# Mutating a minibinder against HisF

Target, imidazole glycerol phosphate synthase subunit HisF: MLTKRIIPCLDMRGGKVVKGINFQNIKEVGDPPTMAIDYEGQGADEITFLDISASQEERATMLDVVTKTAEGLNIPLCVGGGIRTAQDVRNTLNAGADKVSINSAAVQNPDIITECSDAFGCQCIVVAIDGKWKDNHWEVVTHGGTRFTGIDVLEWAKEAEDRGAGEILFTSMDADGVKTGYDIEPTRLIADEVSIPVIASGGCGSKEHILEVFQQTNVSAALAASIFHYKEYTVAEVKEYLRDNGVCVR

Starting binder, 66 residues: MEIFDYFKKLKYYVNSDEVFNYVKNIILTEPALGKKIFFKFIFVFSAYLTEEQLEELKKLADKVKD

Structure prediction before any mutation:
């Protein structure tokens, strides 16, 4: 049986953390490599960087940060955001990332999934799926949740698997930032639909929400940001809570 | 051989025993790759391994002579 994973996520632009900016304005706030190493020390199982950089200069700075982070980490590093081509994936893996997350580029050109899987191995390829409720289904959205695609989330998750994705990162845009829990129903349906690992994202506001998503769905991992960045919990505290409630966590 | 050539030999719907046996075989038969490379394999495949399998691979990689 696969053990469950806890994955802190850093939202970044130009090599700086942009989400959770409050702690960036505190004198004790470290840089992204330092934050990632601190989360590893707390017991994090993986780290995800989500890059929202808009320019080539910002992207190049991001790759330098990926390299410095990977040199110091002894857990997997996943990098997503702004990935458009197989060359972008290669550059990111060569910079030191262990996995690369692809979102809107895969929706626009699904062949990129197979191209990357054939070139680098399916274990390196995460397909990120953003979903939102519309017209009696969960629909794939892009552009930070502002563009509906007409594509059913469950159908897309299965297609991504069939095309060679190694993992699915599912974010409910209905739950994202709300802190009332992960969106259980679409998350459960996706995790039941595919055979590859699914990472739950969006809506985490407490350790109880992480317990809930592991108890109510077959996800292999829970991704969270604010509860860790605002120091409401350490990763170790969350893991102890999960173990005390019968979840097999690393 | 490029590191990606090792990664892409495992294809869709790989179960944890296949992943474990593949990585274990590399560690046992290609010790010249070194500990750093073995831990890279362990990290890349970690999502597909049980905790027991992961811990066993880490112990095996640590025992390999430089």
């Amino acid at each position: 049986m696969l053990t469950k994973r806890i994955i802190p996520c850093l939202d970044m632009r130009g090599g700086k953390v942009v989400k959770g900016i409050n702690f960036q304005n505190i004198k004790e706030v470290g840089d992204p490599p330092t934050m990632a190493i601190d989360y590893e020390g707390q017991g994090a199982d993986e780290i995800t960087f989500l890059d929202i950089s808009a320019s080539q200069e910002e992207r190049a700075t991001m790759l330098d940060v990926v390299t410095k982070t990977a040199e110091g980490l002894n857990i997997p590093l996943c990098v997503g955001g702004g990935i458009r081509t197989a060359q972008d994936v290669r550059n990111t893996l060569n910079a030191g990332a262990d996995k690369v997350s692809i979102n809107s580029a895969a929706v626009q050109n699904p062949d990129i999934i197979t191209e990357c899987s054939d070139a680098f191995g399916c274990q390196c390829i995460v397909v990120a799926i953003d979903g939102k409720w519309k017209d009696n289904h969960w629909e794939v959205v892009t552009h930070g949740g502002t563009r509906f695609t007409g594509i059913d989330v469950l159908e897309w998750a299965k297609e991504a698997e069939d095309r060679g994705a190694g993992e699915i990162l599912f974010t409910s845009m209905d739950a994202d930032g709300v802190k009332t829990g992960y969106d259980i129903e679409p998350t459960r349906l996706i995790a039941d639909e595919v055979s590859i690992p699914v990472i739950a994202s969006g809506g985490c506001g407490s350790k109880e929400h992480i317990l809930e998503v592991f108890q109510q769905t077959n996800v292999s991992a829970a991704l969270a940001a604010s509860i860790f960045h605002y120091k409401e919990y350490t990763v170790a505290e969350v893991k102890e809570y999960l173990r005390d409630n019968g979840v097999c966590v690393r | 051989m490029e590191i990606f050539d090792y990664f892409k030999k495992l294809k869709y719907y790989v179960n944890s025993d296949e992943v474990f046996n593949y990585v274990k075989n590399i560690i046992l038969t290609e010790p010249a790759l070194g500990k750093k490379i073995f831990f890279k394999f362990i990290f890349v495949f970690s999502a597909y391994l049980t905790e027991e399998q992961l811990e066993e691979l880490k112990k095996l990689a640590d025992k390999v002579k430089d």

The binder's first helix lies against target Leu93, Phe120 and Cys124. Its third helix runs past the target's Asn74–Pro76 loop, Asp98 and Gln123, and the residues that follow approach both ends of the target chain, Met1 and Arg250.

All structures and effects on binding here come from computation, not experiment. Each step mutates the parent sequence, meaning the best binder so far, and is compared with it.

## 1. Positions 4 and 46

Phe4→His replaces a ring resting on target Leu93 and Phe120, and Ser46→Met changes a residue whose backbone hydrogen-bonds to target Arg250. The probable effect on binding is a large impairment, so the parent sequence stays. No reliable pose emerges. Polar histidine may suit that hydrophobic patch poorly, but either mutation could be responsible.

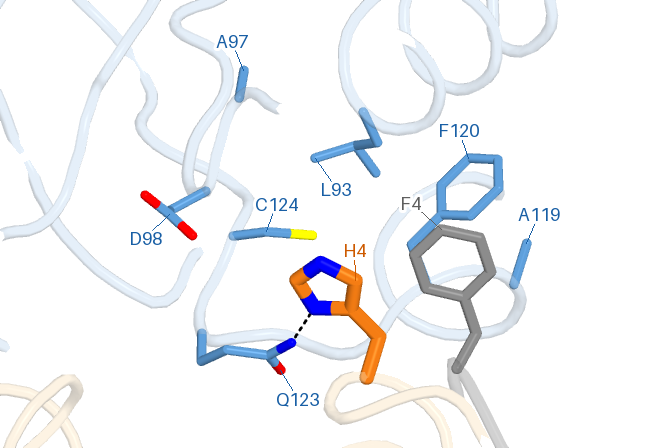
Phe4→His near target Leu93, Phe120 and Cys124, with the old side chain gray, the new one orange and target residues blue. Only one of the repeated predictions is pictured each time, with dashes for its possible hydrogen bonds; the text counts only contacts that most of the models share.

## 2. Positions 7 and 43

Phe7→Tyr alters a contact with target Cys124, and Phe43→Ile one with target Asn74, Ile75 and Pro76. The pair is predicted to make the binder bind better, and both are kept. Tyr7 adds target Gln123, Ile43 trades Ile75 for Asp98, and binder Glu51 gains a salt bridge to target Arg250. Tyrosine may suit a partly polar surface, though its contribution is not isolated.

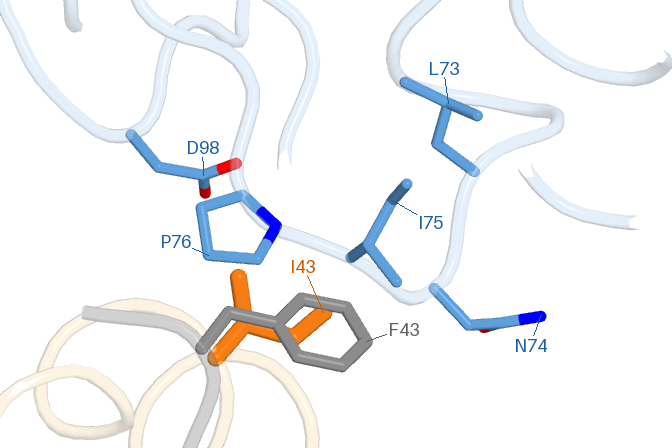
Phe43→Ile beside target Asn74, Ile75, Pro76 and Asp98.

## 3. Positions 7 and 8

Tyr7→Glu removes a ring from target Gln123 and Cys124, while Lys8→Asn shortens a side chain lying on target Asp118 and Ala119. Predicted affinity is severely compromised, and neither is kept. The binder has no dependable placement. Losing the ring and making the helix more negative near Asp118 are both plausible causes.

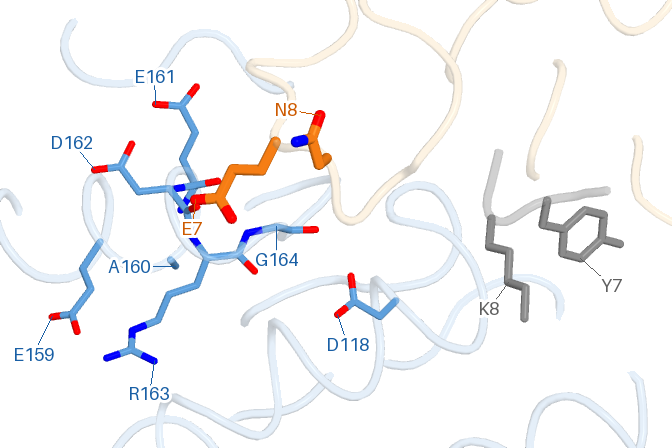
Tyr7→Glu and Lys8→Asn laid onto the earlier pose, with target Asp118 and Glu159–Gly164.

## 4. Positions 11, 13, 47 and 51

Lys11→Gln and Glu51→Leu remove salt bridges to target Asp118 and Arg250. Tyr13→Ile and Ala47→Pro replace residues that only graze the target, near Cys122 and Arg5 respectively, among others. The interface is expected to become stronger, and all four enter the parent sequence.

Ile13 now rests on target Cys122 and Pro47 on target Arg5, and binder Ile43 picks up target Ile75. Gln11 and Leu51 make only slight contact. The added packing may outweigh the lost charge pairs.

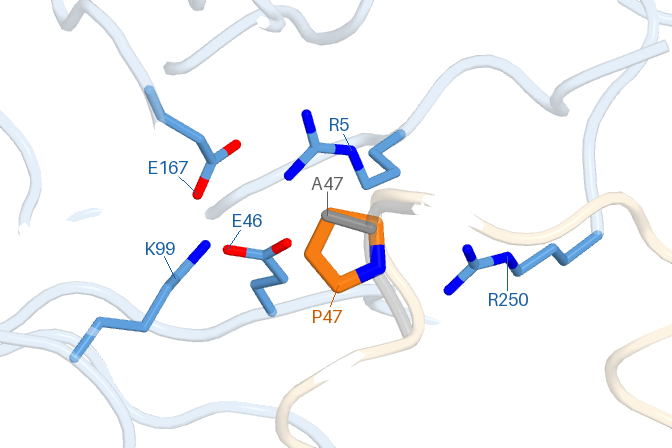
Ala47→Pro near target Arg5, Glu46, Lys99 and Glu167.

## 5. Positions 26, 43, 54 and 58

Ile43→Tyr changes the contact with target Asn74–Pro76 and Asp98, and Leu54→Ile the one with target Arg250. Ile26→Val and Lys58→Glu affect residues without stable target contacts. With these in place, the binder is predicted to outperform the parent sequence, and all are carried forward.

Tyr43 spans the loop and hydrogen-bonds to Arg250, Glu58 forms a salt bridge with that same arginine, and Ile54 meets target Thr3. Val26 remains uninvolved. Engaging Arg250 through both a hydroxyl and a carboxylate may more than repay the loss of its bond to binder Ser46.

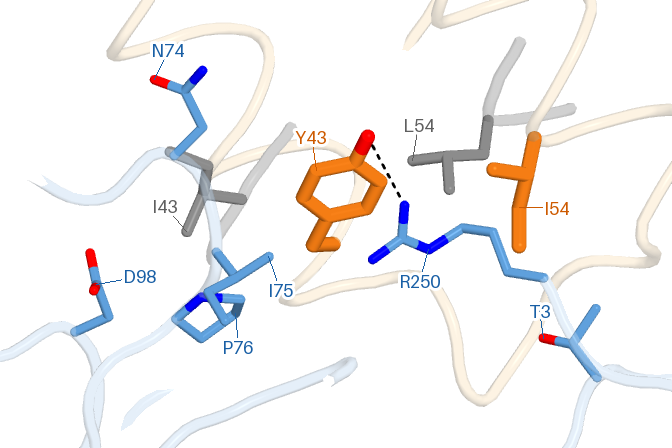
Ile43→Tyr and Leu54→Ile with target Thr3, Asn74–Pro76 and Arg250.

## 6. Positions 4 and 36

Phe4→Leu replaces the ring on target Leu93, Phe120 and Cys124. Lys36→Gln replaces a hydrogen-bond donor to the backbone of target Glu71 and Leu73. The result is a probable impairment of binding, and both are dropped. Gln36 preserves those bonds and adds target Ala70, whereas Leu4 retains only Leu93. Reduced hydrophobic coverage is the likelier cause, although position 36 also loses its charge.

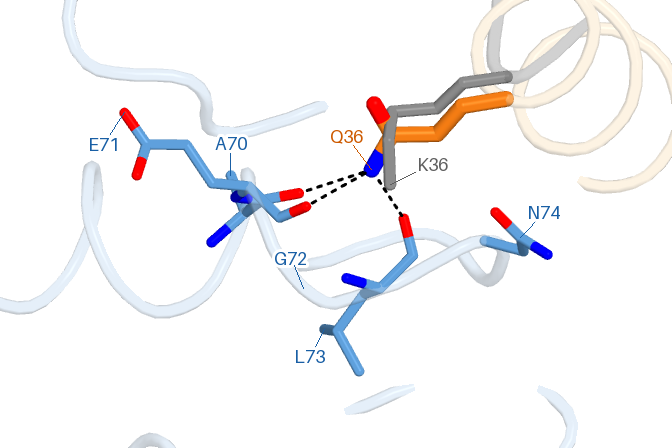
Lys36→Gln beside target Ala70–Asn74.

## 7. Positions 39, 47, 48 and 49

Phe39→Tyr alters a contact with target Asn74, Pro47→Ala with target Arg5 and Pro197, and Tyr48→Phe with Pro197. Leu49→His changes a residue bonded through its backbone to target Thr3. The modelled binder binds much worse, so the parent sequence stands. Without a trustworthy pose, contacts cannot explain this, though three neighboring changes could disturb the end of the third helix.

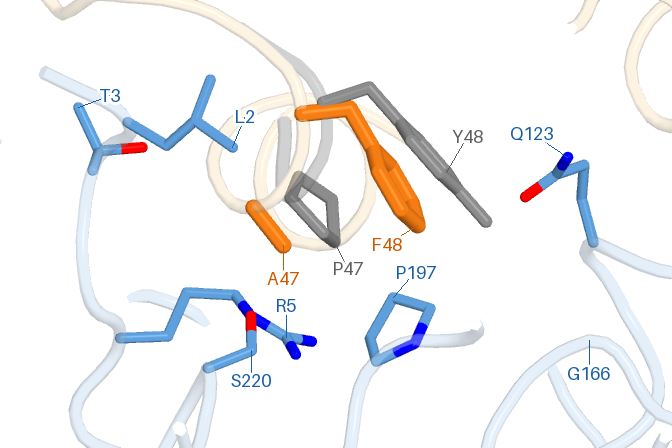
Pro47→Ala and Tyr48→Phe laid onto the earlier pose, near target Arg5, Gly166 and Pro197.

## 8. Positions 10 and 22

Leu10→Met changes a residue that brushes target Gln123, and Tyr22→Ala one with no lasting target contact. Predicted affinity is improved, and both are adopted. The Met10 backbone hydrogen-bonds to Gln123, while Ala22 stays out of contact. Binder Lys36 gains a bond to target Asn74, Val44 settles on Gln123, and Gln11 loses its bond to target Ser117. Since neither new side chain explains the gain directly, a small adjustment of the binder's helices may be involved.

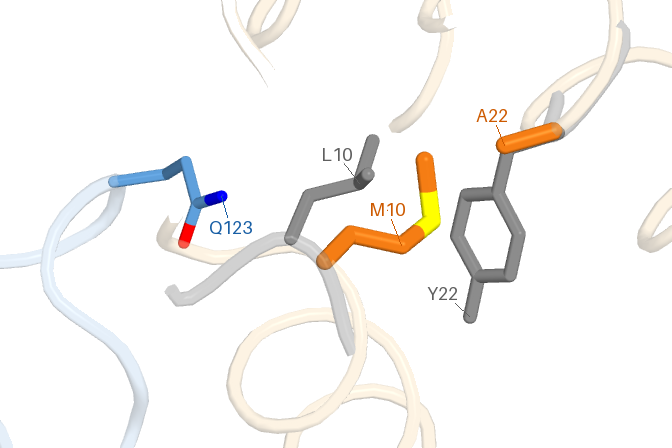
Leu10→Met and Tyr22→Ala, with target Gln123.

## 9. Positions 16 and 47

Ser16→Thr modifies a glancing contact with target Leu2, and Pro47→Glu replaces the ring against target Arg5 and Pro197. The interface is expected to weaken, and neither is retained. Thr16 behaves much like serine. Glu47 keeps proline's partners but sits close to target Glu167, suggesting charge repulsion. Binder Leu49 also loses a backbone bond to target Thr3.

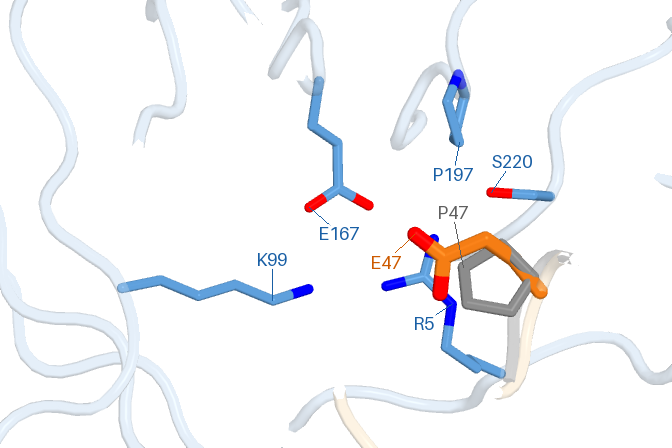
Pro47→Glu among target Arg5, Lys99, Glu167 and Pro197.

## 10. Positions 48 and 49

Tyr48→Phe takes the hydroxyl off a ring lying on target Pro197. Leu49→Glu puts a charge on the residue whose backbone pairs with target Thr3. The variant is predicted to fall far short of the parent sequence and is discarded. Phe48 still meets Pro197, but Glu49 only skims the target's N-terminus, and the Thr3 bonds from positions 46 and 49 disappear. Leucine may help hold this backbone in place, although an effect of the missing hydroxyl cannot be excluded.

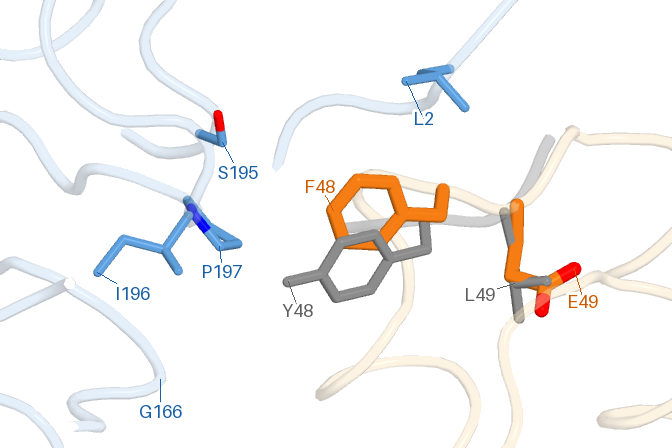
Tyr48→Phe and Leu49→Glu near target Leu2, Gly166 and Pro197.

## 11. Positions 10 and 51

Met10→Arg changes the residue backbone-bonded to target Gln123, and Leu51→Glu one resting on target Thr3 and Arg250. A large impairment of binding is probable, and both are rejected. The binder shifts, with Arg10 forming a salt bridge to target Asp162 and Glu51 pairing its backbone with target Met1. Binder Phe4 and Tyr7 both leave target Cys124, so the new polar contacts seem to come at the expense of first-helix packing.

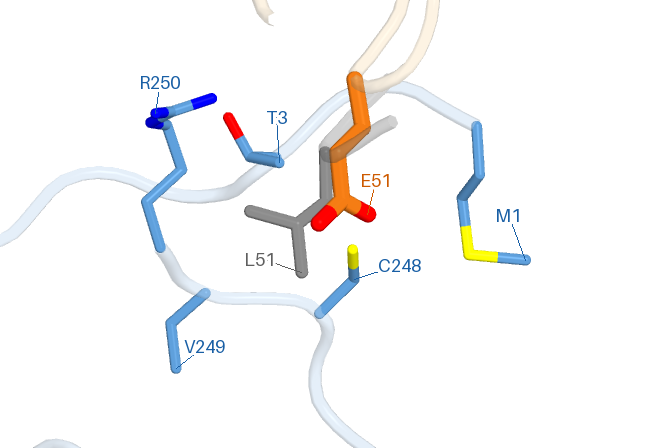
Leu51→Glu beside target Met1, Thr3 and Arg250.

## 12. Positions 39, 40, 51 and 54

Phe39→Arg replaces a light touch on target Asn74. Lys40→Tyr removes a side chain that bonds to the target's Ala70 backbone and forms a salt bridge with its Asp98. Leu51→Ile and Ile54→Tyr alter contacts with target Thr3 and, for Leu51, Arg250. Together they are predicted to make the binder bind much worse, and none is kept.

Arg39 finds no stable partner, Ile51 adds target Cys248, and Tyr54 hydrogen-bonds to Arg250. Tyr40 bonds to the target's Leu73 backbone but cannot replace the salt bridge. That loss, along with two bonds from binder Lys36, may outweigh the gains.

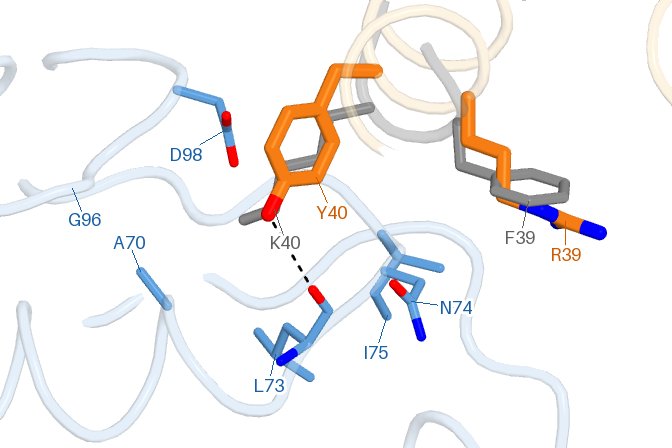
Lys40→Tyr and Phe39→Arg near target Ala70, Leu73, Asn74 and Asp98.

## 13. Positions 30 and 32

Glu30→Asp and Ala32→Glu change loop residues that have no regular contact with the target. Predicted affinity is essentially unaltered, and the parent sequence remains. Neither new side chain engages the target, which probably explains why the added charge is tolerated.

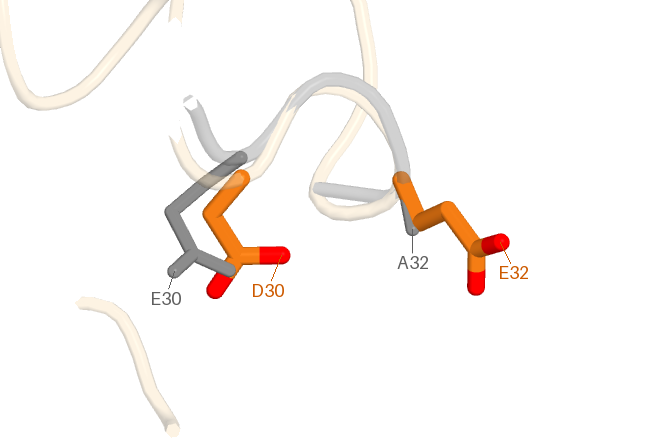
Glu30→Asp and Ala32→Glu, with no target residue close enough to draw.

## 14. Positions 7, 8, 39 and 43

Tyr7→Gln and Lys8→Gln replace residues lying on target Gln123 and Cys124, and on Ala119 and Phe120, respectively. Phe39→His changes a marginal contact with target Asn74, and Tyr43→Val removes the ring linking that loop to target Arg250. The modelled interface becomes much weaker, so all four are dropped.

The pose moves. Gln7 hydrogen-bonds to Gln123, but Gln8 and His39 make little or no contact, and Val43 reaches only target Ile75 and Pro76. Lost packing in both helices is a likely cause.

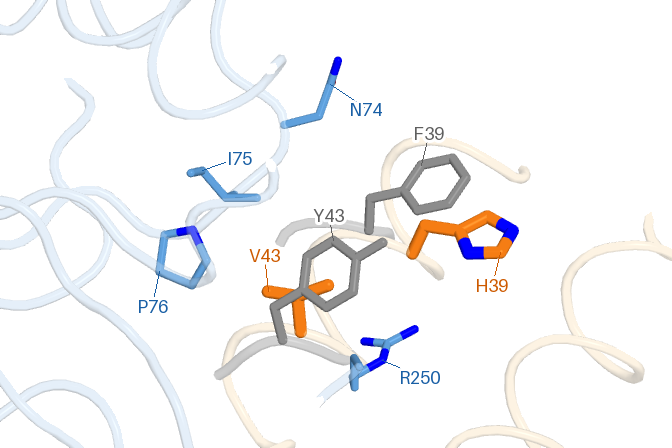
Tyr43→Val and Phe39→His with target Asn74–Pro76 and Arg250.

## 15. Positions 4, 11, 49 and 58

Phe4→Leu shrinks the contact with target Leu93, Phe120 and Cys124, and Gln11→Ser shortens a side chain bonded to the target's Cys122 backbone. Leu49→Glu changes the partner of target Thr3, and Glu58→Ile removes a salt bridge to target Arg250. The binder is expected to underperform the parent sequence badly and is set aside. No convincing pose is found. Leu4 and Glu49 each appeared in earlier weaker variants, but the blame cannot be apportioned.

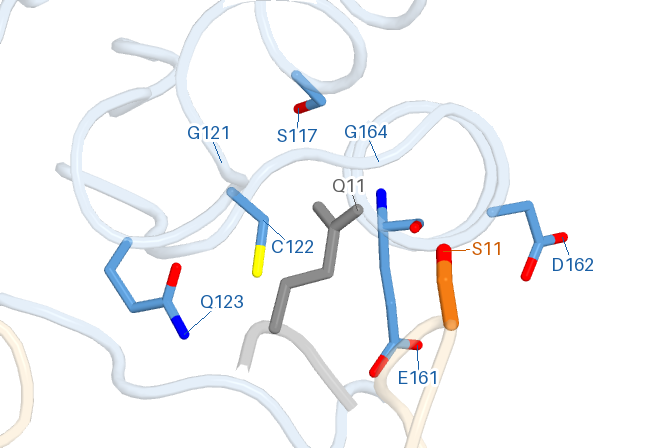
Gln11→Ser laid onto the earlier pose, near target Ser117 and Gly121–Gln123.

## 16. Positions 4, 7, 16 and 40

Phe4→Tyr adds a hydroxyl at the target's Leu93 patch, and Tyr7→Phe removes one by target Gln123 and Cys124. Ser16→Ala changes a faint contact with target Leu2, and Lys40→Arg enlarges the partner of target Asp98. Binding is probably impaired, and the parent sequence is unchanged.

Tyr4 bonds to target Arg90 and Asn94 but leaves Cys124. Phe7 keeps its contacts, Ala16 has none, and Arg40 preserves the salt bridge. Binder Ser46 and Leu49 lose their bonds to target Thr3, which may cost more than the new bonds supply.

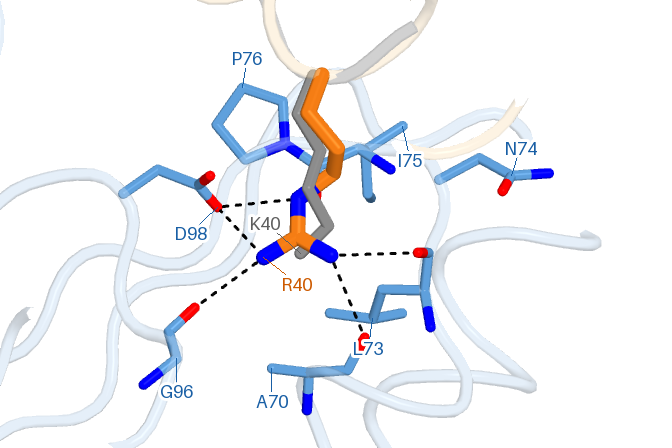
Lys40→Arg among target Ala70, Asn74, Gly96 and Asp98.

## 17. Positions 8 and 47

Lys8→Tyr replaces a flexible chain on target Ala119 and Phe120, and Pro47→Leu the ring on target Arg5 and Pro197. These are predicted to make the binder bind far worse, and neither is adopted. Tyr8 instead contacts target Asp118 and Gly121, and Leu47 moves to target Ser195 and Ile196. Binder Phe4 loses Phe120 and Tyr7 loses target Cys124, suggesting that the added bulk unseats the first helix.

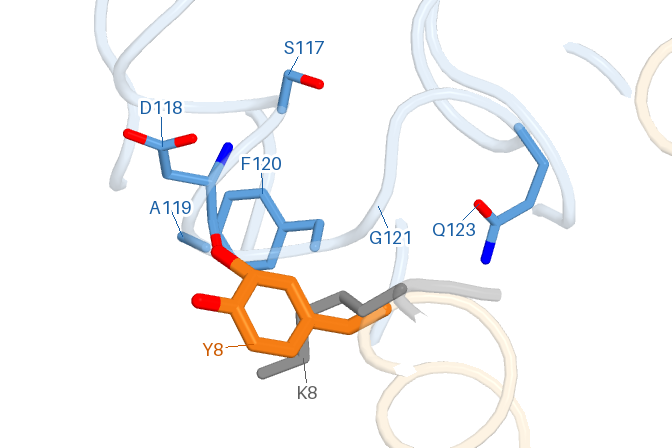
Lys8→Tyr beside target Asp118–Gly121.

## 18. Positions 8, 16, 44 and 46

Lys8→Ile changes the contact with target Ala119 and Phe120, and Ser16→Gln a slight one with target Leu2. Val44→Thr adds polarity against target Pro76, Lys99 and Gln123, and Ser46→Gln lengthens a residue backbone-bonded to target Thr3. Predicted affinity is heavily compromised, and none is carried forward.

In a shifted pose, Gln46 engages Leu2 and Thr3 closely, but Ile8 and Gln16 lack stable contacts and Thr44 only brushes Gln123. Binder Gln11 also leaves target Cys122. One local gain apparently cannot offset these scattered losses.

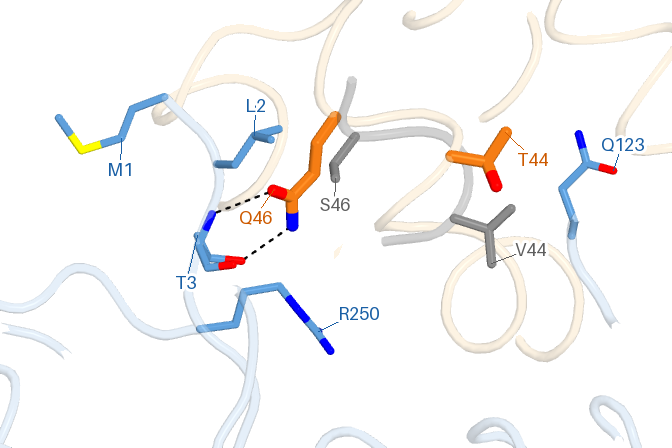
Ser46→Gln and Val44→Thr near target Leu2, Thr3 and Gln123, with the old binder laid onto the new pose.

## What the predictions favor

The best design comes from step 8 and combines the mutations of steps 2, 4, 5 and 8. It has a confidently modelled interface and is predicted to bind far better than the starting binder.

Final binder: MEIFDYYKKMQYIVNSDEVFNAVKNVILTEPALGKKIFFKFIYVFSPYLTLEQIEELEKLADKVKD

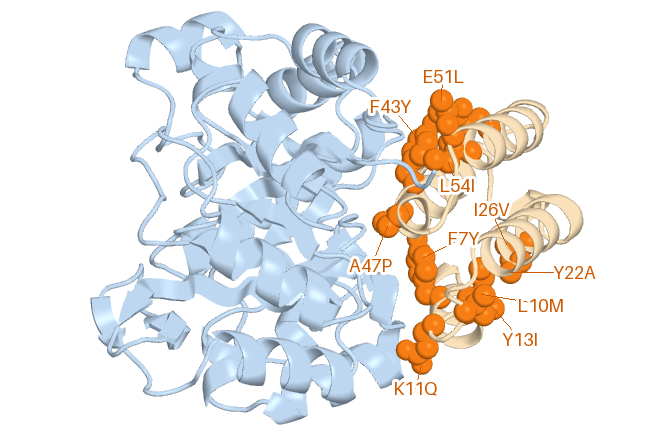
The final complex, with the target pale blue, the binder pale orange and side chains that differ from the start as orange spheres.

Because mutations always come in groups, preferences at single positions are inferences. On the first helix, the predictions favor aromatic rings at binder positions 4 and 7, with Phe4 covering target Leu93, Phe120 and Cys124, and Tyr7 on Gln123 and Cys124. Flexible Lys8 lies alongside, and Gln11 bonds to the target's Cys122 backbone.

On the third helix, they favor the donors Lys36 and Lys40 at the target's Ala70–Asn74 backbone, with a positive charge at 40 for target Asp98. Tyr43 bridges that loop to target Arg250, which also pairs with acidic Glu58. Compact, nonpolar Val44 and Pro47 fit against target Pro76 and Pro197 respectively. The backbones of Ser46 and Leu49 hold target Thr3, flanked by hydrophobic Leu51 and Ile54.

The predictions argue against removing the rings at binder positions 4 and 7, placing acids at 47 or 49, enlarging 47, or trading established packing and the Thr3 bonds for new polar contacts elsewhere.